The surface of the ribosomal silencing factor RsfS, from Chloroflexota, that this antibody Fv covers is made of exposed loops, a few strands and a helix rich in aromatic side chains. The structures and binding effects described here are all inferred by computation, and none is measured.

Target: MLEHINNTTNNSASDAARLTLDVASEKNATDIILMDMRSVCSFTDYFVVATAESRRQMQALVDDIDDTLRKLGTKPNHIEGTTEGGWILLDYVDFIVHVFSPEERDNYQIERYWRNAPVIFKIQ

Starting Fv: VH: QVQLQQPGAELVKPGTSMKLSCKASGYTSTYALMHWVKQRPGQGLEWIGMISPEYGYTKYNENFKSKATLTVDKSSSTAYMQFSSLTSEDSAVYYCVRTSRVGSSGGGYKSYWGQGTTLTVSS VL: DIVLTQSPASLAVSLGQRATISCRASESVSFFGITVLHWYQQKPGQPPKLLIFRVSNLQSGIPVRFSGSGSRTDFTLTINPVEADDVATYYCHQFNGDSGTFGSGTKLEIK

Antibody residues are marked HC or LC, for heavy or light chain, and numbered sequentially along each chain. Unmarked residues are the target's. At the start, the HC lies along the loop from Arg38 to Asp45, while LC CDR1 covers Phe43, the strand residues Trp87 and Leu89, and the helix bearing Ile110 and Tyr113.

The first variant changes HC tyrosine 109 to glutamate, in CDR3, and is predicted to be harmless. The tyrosine rests against Ser42, and the glutamate keeps that contact while adding a hydrogen bond. Elsewhere, LC contacts with Tyr113 appear and HC Gly107 loses its backbone hydrogen bond to Asp94. Gains and losses may cancel, and the starting design stays.

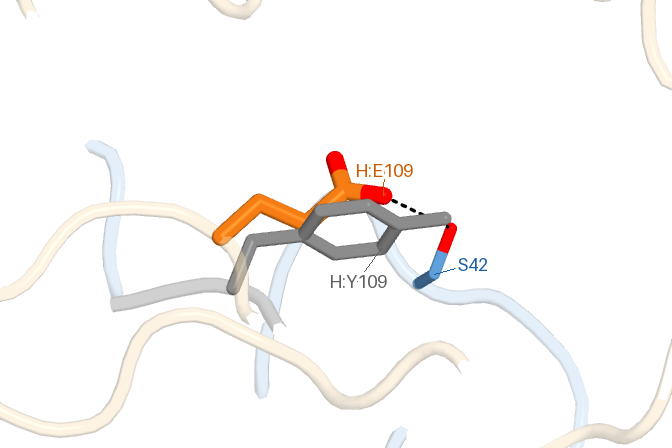
HC tyrosine 109 to glutamate beside Ser42, with the old side chain gray, the new one orange and target residues blue. Here and below, any dashes link polar atoms that lie close in one sampled model; the text counts only contacts that most of the models share.

Changing HC tyrosine 55 to leucine, in CDR2, is predicted to be helpful. The tyrosine contacts Ser39, whereas leucine reaches Pro118 as well. A branched aliphatic side chain plausibly fits better against the nonpolar proline ring. This becomes the best design so far.

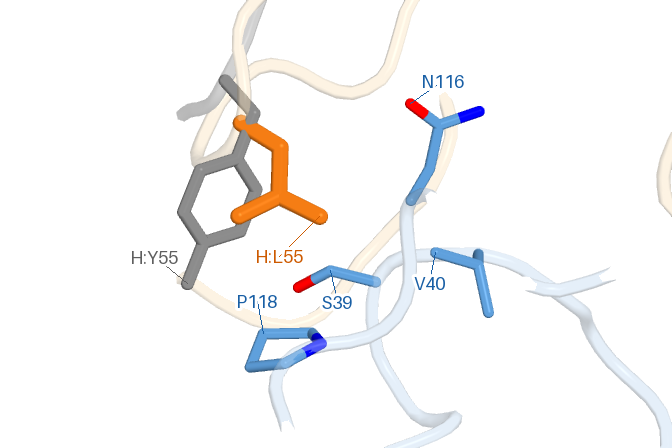
HC tyrosine 55 to leucine, with Ser39, Val40, Asn116 and Pro118.

With HC tyrosine 57 to phenylalanine added in the same loop, the Fv is predicted to bind more tightly. Both rings lie against Val40 and Asn116, so the contacts do not explain the gain. The tyrosine hydroxyl has no hydrogen bond to the target in the preceding design, and removing it may avoid burying an unpaired polar group. The replacement is carried forward.

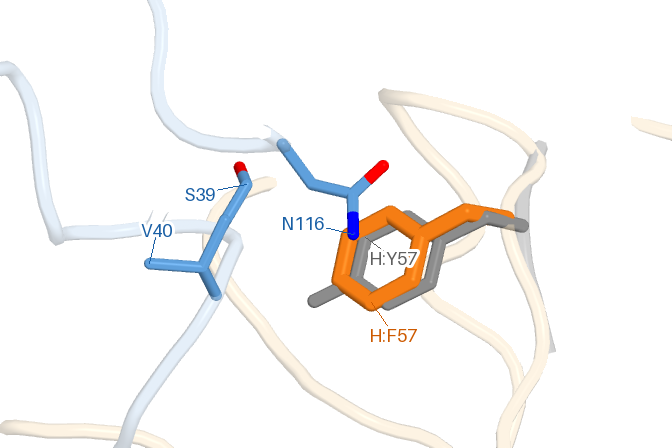
HC tyrosine 57 to phenylalanine, with Ser39, Val40 and Asn116.

Shortening HC glutamate 54 to aspartate, also in CDR2, is predicted to be harmless. Glutamate only grazes Ser39, and aspartate forms a hydrogen bond with it, but LC Arg54 loses its bond to the Phe43 backbone. The exchange brings no apparent net benefit, so glutamate stays.

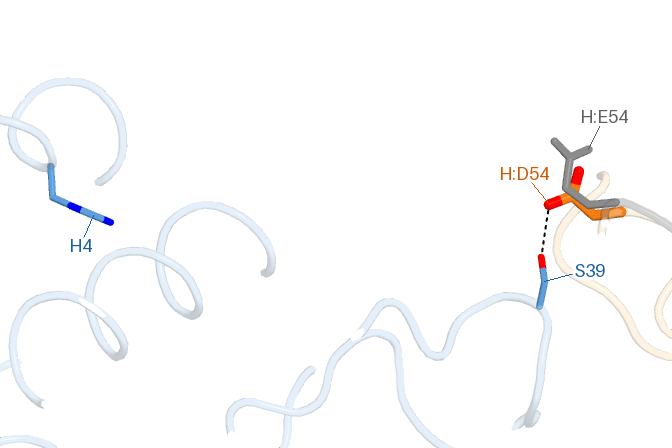
HC tyrosine-side neighbor glutamate 54 to aspartate, with His4 and Ser39.

Next comes HC serine 52 to alanine in CDR2, which is predicted to be very harmful. The serine hydrogen-bonds to the backbone of Ser39, while alanine, lacking the hydroxyl, hardly meets that residue. HC Arg101 also loses close contact with Asp94. The size of the effect suggests that this small hydroxyl helps anchor the target loop, and the serine is retained.

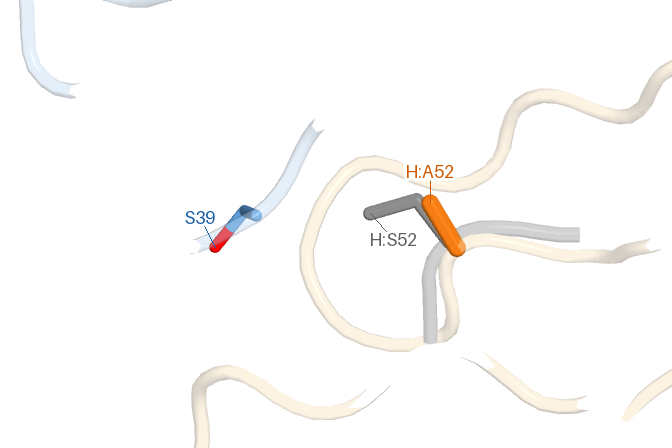
HC serine 52 to alanine beside Ser39.

A variant combining HC leucine 55 to arginine, HC phenylalanine 57 to glutamine, HC serine 105 to threonine and LC phenylalanine 32 to arginine is predicted to bind much more weakly. HC Arg55 gains a hydrogen bond to the Asn116 backbone but gives up Pro118. HC Gln57 loses Val40, and HC Thr105 loses a marginal contact with Asp94. LC Phe32 sits among Phe47, Trp87, Ile110, Tyr113 and Trp114, of which arginine keeps only Tyr113. Putting polar groups on these nonpolar surfaces is the likely cost, though it cannot be assigned to any one replacement. None is kept.

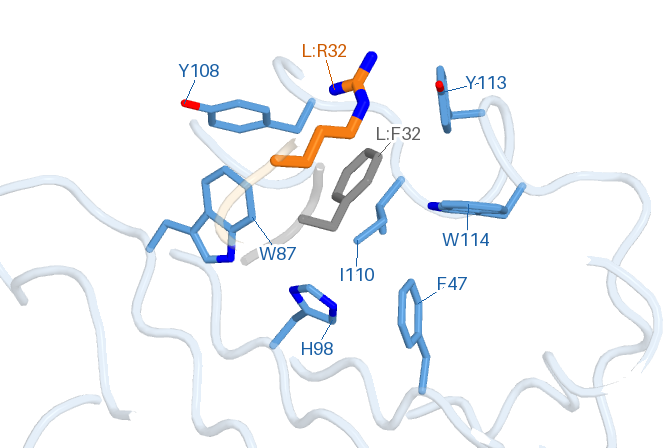
LC phenylalanine 32 to arginine, with Phe47, Trp87, Ile110, Tyr113 and Trp114 among the surrounding residues.

Another combines HC tyrosine 31 to leucine, HC serine 52 to threonine, LC phenylalanine 95 to tyrosine and LC asparagine 96 to isoleucine. It is predicted to be very harmful. HC Leu31, in CDR1, still touches Arg38 but cannot make the tyrosine's hydrogen bond. HC Thr52 contacts Ser39 without bonding to its backbone, despite having a hydroxyl. In LC CDR3, Tyr95 loses a faint contact with Val40, and the backbone hydrogen bond from position 96 to Tyr113 disappears. The lost hydrogen bonds may together account for the result, and the set is discarded.

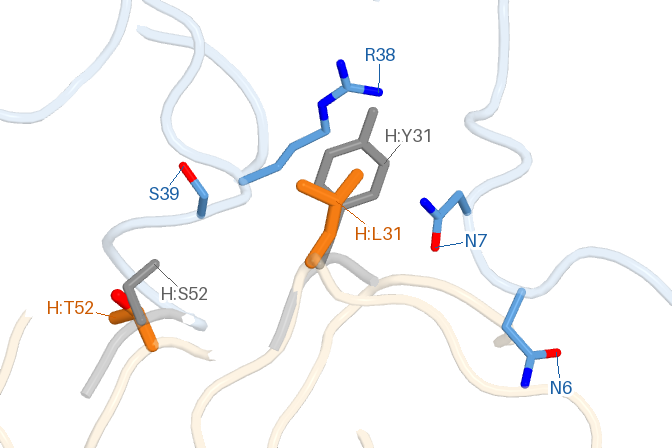
HC tyrosine 31 to leucine and HC serine 52 to threonine, with Asn6, Asn7, Arg38 and Ser39.

Making HC threonine 30 to isoleucine, HC lysine 59 to leucine, LC phenylalanine 32 to tyrosine and LC asparagine 96 to glycine together is predicted to weaken binding. HC Ile30 loses the threonine's contact with His4. HC Leu59 removes a positive charge near Arg115 but makes no lasting contact. LC Tyr32 stays in the aromatic patch, losing Phe47 and gaining a hydrogen bond to the Tyr108 backbone, while LC Gly96 loses the backbone bond to Tyr113. The losses seem to outweigh the new bond and the relieved repulsion, so the best design so far stands.

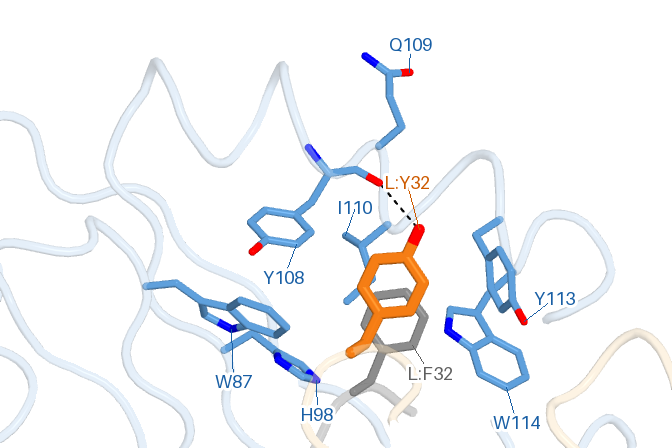
LC phenylalanine 32 to tyrosine, with Trp87, Tyr108, Ile110, Tyr113 and Trp114 among its neighbors.

On its own, LC phenylalanine 32 to isoleucine is predicted to be harmful. Isoleucine keeps Trp87 and Ile110 and adds His98, but loses Phe47, Tyr113 and Trp114. Although LC Phe31 picks up the last two, the smaller side chain appears to fill the patch less well in this design. Phenylalanine remains.

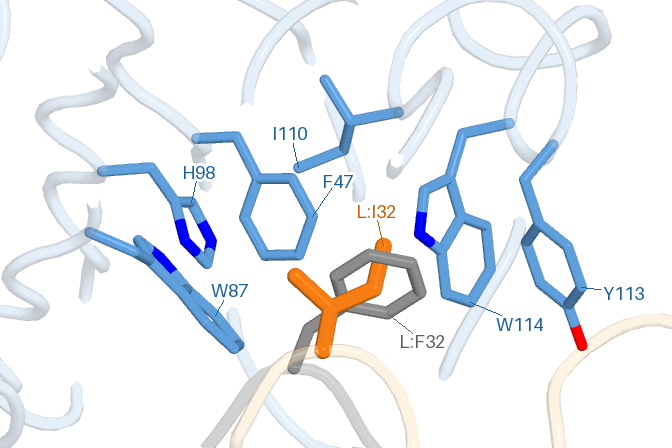
LC phenylalanine 32 to isoleucine, with Phe47, Trp87, His98, Ile110, Tyr113 and Trp114.

The following variant brings together HC arginine 101 to phenylalanine, HC tyrosine 109 to glutamate, LC valine 36 to leucine and LC aspartate 98 to leucine, and is predicted to bind more tightly. HC Arg101, in CDR3, lies along Ser42 to Asp45, forming salt bridges with Asp45 and Asp94 and a hydrogen bond to the Phe43 backbone. Phenylalanine gives up those polar interactions but covers the same stretch and adds Val93, while HC Ser104 now hydrogen-bonds to Asp94. HC Glu109 contacts Phe43 as well as Ser42, and LC Leu36 keeps the valine's contact with Phe43. In LC CDR3, Leu98 settles against Tyr113, which aspartate only brushes.

Exposed salt bridges compete with water, so better nonpolar coverage could outweigh them, but no single replacement can take the credit. All four enter the best design so far.

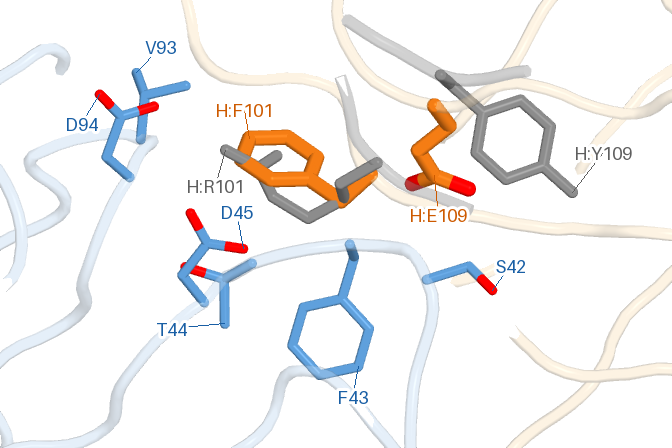
HC arginine 101 to phenylalanine and HC tyrosine 109 to glutamate, with Ser42 to Asp45, Val93 and Asp94.

Combining HC tyrosine 31 to serine, HC serine 52 to phenylalanine, LC phenylalanine 31 to serine and LC leucine 36 to tryptophan is predicted to be very harmful. The complex cannot be modelled reliably, so the new contacts are unknown. The original side chains meet Arg38, the Ser39 backbone, Tyr113 (lightly) and Phe43, respectively. Large rings at HC 52 and LC 36 might crowd the target loop, but that is conjecture. The set is dropped.

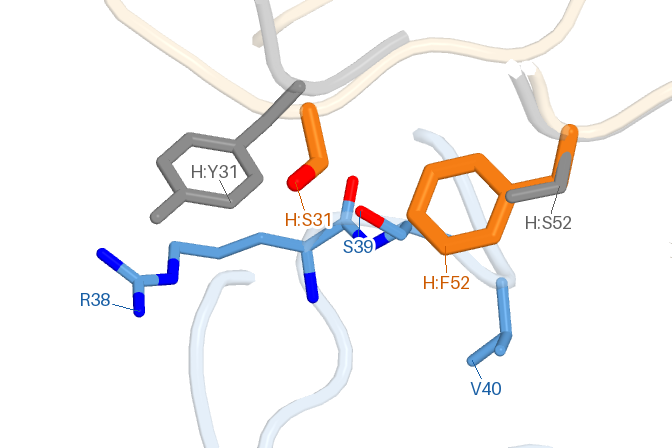
HC serine 52 to phenylalanine and HC tyrosine 31 to serine, laid onto the earlier design's pose beside Arg38, Ser39 and Val40.

With HC leucine 33 to threonine, HC serine 100 to valine, LC glycine 97 to leucine and LC leucine 98 to alanine, predicted binding is much weaker. HC Leu33, in CDR1, covers Val40 and Cys41, whereas threonine reaches only Val40. HC 100 stays at the fringe of Ser42. LC Leu97 takes up contact with Tyr113 as LC Ala98 loses it. Elsewhere, the hydrogen bonds from HC Thr99 to Ser42 and from LC Asn96 to Tyr113 disappear. The damage may be spread over both chains, and nothing is carried forward.

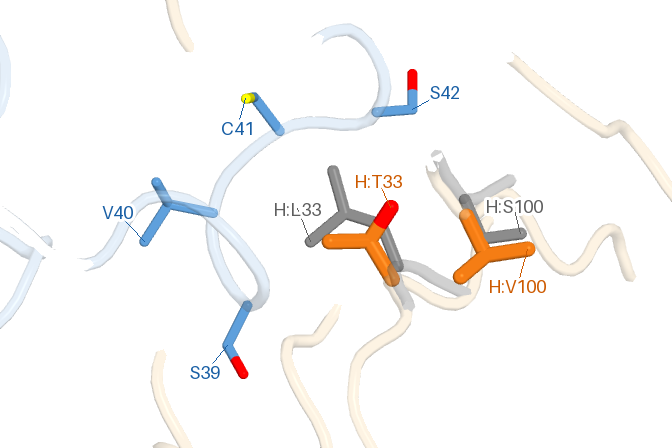
HC leucine 33 to threonine and HC serine 100 to valine, with Ser39 to Ser42.

HC serine 52 to tyrosine, HC leucine 55 to phenylalanine, LC phenylalanine 32 to glutamine and LC glycine 33 to asparagine are together predicted to be very harmful. The variant's placement on the target is too uncertain to read contacts from. It removes the serine bonded to Ser39, the leucine against Pro118 and the ring against Tyr113 and Trp114, and adds a side chain where glycine skirts Glu80, Trp87 and Leu89. Any of these could contribute, and all are left behind.

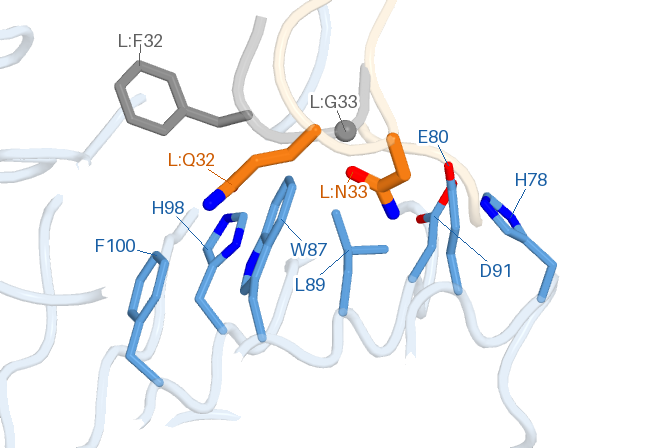
LC phenylalanine 32 to glutamine and LC glycine 33 to asparagine, laid onto the earlier design's pose near Glu80, Trp87, Leu89 and His98.

Changing HC serine 100 to glutamine, in CDR3, is predicted to be harmless. Either side chain makes only glancing contact with Ser42, which suggests that the longer one finds nothing further to engage. Serine stays.

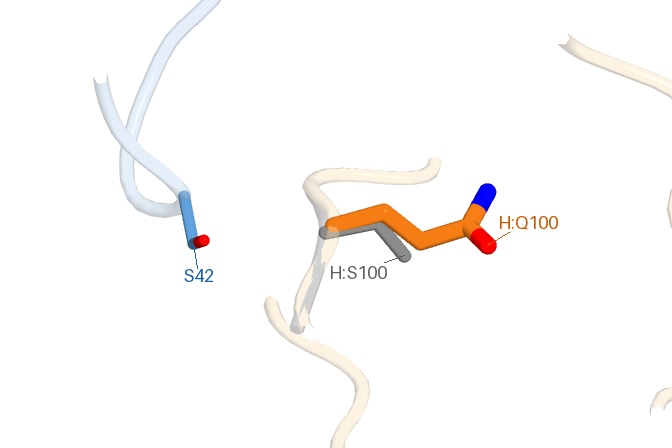
HC serine 100 to glutamine beside Ser42.

LC phenylalanine 32 to isoleucine, now made in the current best design, is predicted to be harmless. It again gives up Tyr113 and Trp114, but keeps Tyr108 and Ile110 and gains Trp87, His98 and Phe100, while LC Phe31 moves against Tyr113. This broader footing, or the presence of LC Leu98 at Tyr113, may explain why a replacement that was costly earlier is tolerated here. With no gain, phenylalanine is kept.

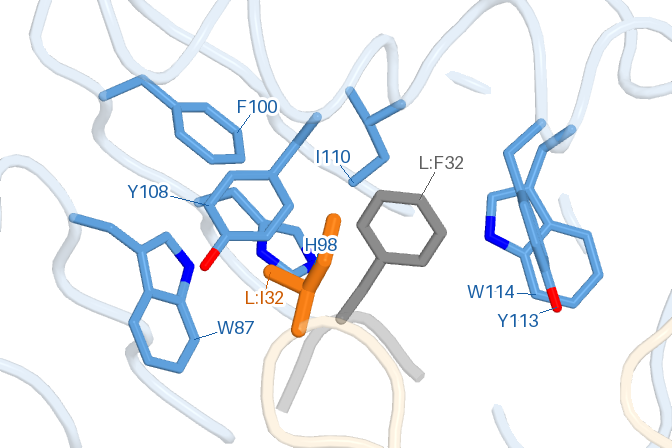
LC phenylalanine 32 to isoleucine, with Trp87, His98, Phe100, Tyr108, Ile110, Tyr113 and Trp114.

Trimming HC leucine 33 to alanine is predicted to make the Fv bind much more weakly. Contact with Val40 and Cys41 gives way to a faint touch on Ser39. HC Thr99 also loses its hydrogen bond to Ser42, as it does in the variant with HC Thr33, and HC Ser104 leaves Val93. Leucine's bulk seems both to cover the loop and to support neighboring contacts, so it stays.

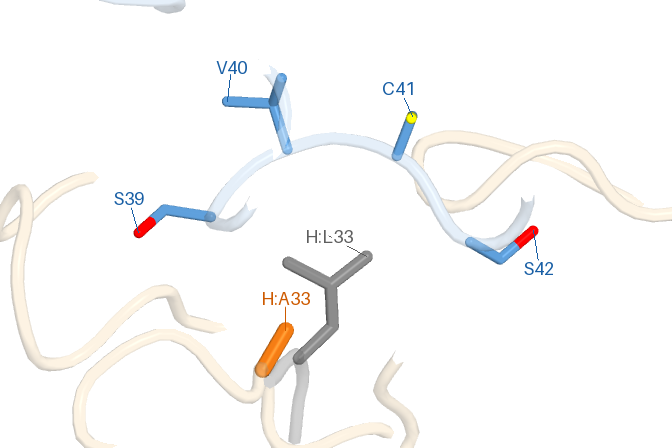
HC leucine 33 to alanine, with Ser39, Val40, Cys41 and Ser42.

The best design overall carries HC Leu55, HC Phe57, HC Phe101, HC Glu109, LC Leu36 and LC Leu98. Its interface is modelled with confidence, and it is predicted to bind much more tightly than the starting Fv.

Final Fv: VH: QVQLQQPGAELVKPGTSMKLSCKASGYTSTYALMHWVKQRPGQGLEWIGMISPELGFTKYNENFKSKATLTVDKSSSTAYMQFSSLTSEDSAVYYCVRTSFVGSSGGGEKSYWGQGTTLTVSS VL: DIVLTQSPASLAVSLGQRATISCRASESVSFFGITLLHWYQQKPGQPPKLLIFRVSNLQSGIPVRFSGSGSRTDFTLTINPVEADDVATYYCHQFNGLSGTFGSGTKLEIK

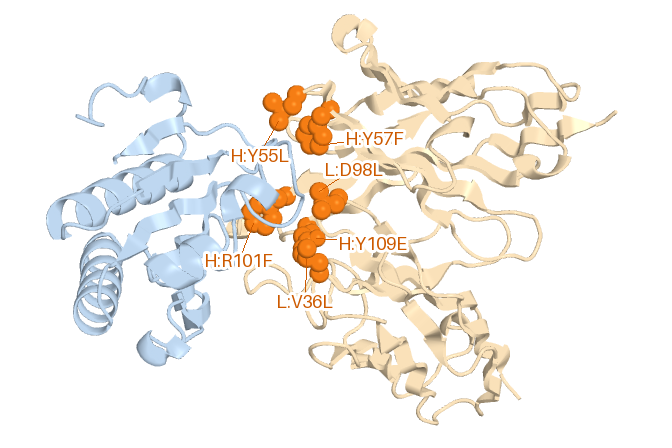
The final complex, with the target pale blue, the Fv pale orange and the side chains that differ from the start as orange spheres.

For this target, the predictions favor a close grip on the loop from Arg38 to Asp45. That means a small hydrogen-bonding serine at HC 52 for the Ser39 backbone and a full-sized leucine at HC 33 for Val40 and Cys41, flanked by nonpolar HC Leu55 at Pro118 and HC Phe57 at Val40. As a group, HC Phe101, HC Glu109, LC Leu36 and LC Leu98 are favored around Phe43, Val93 and Tyr113, even at the price of salt bridges. The patch around Ile110, Tyr113 and Trp114 suits a hydrophobic side chain at LC 32, with phenylalanine the safer choice across designs.

The predictions argue against replacing HC Ser52 or shrinking HC Leu33. On the weaker evidence of combined replacements, they also disfavor arginine or glutamine at LC 32 and losing the backbone hydrogen bond between LC Asn96 and Tyr113. An extra hydrogen bond at HC 54 or HC 109 is not, by itself, predicted to tighten binding.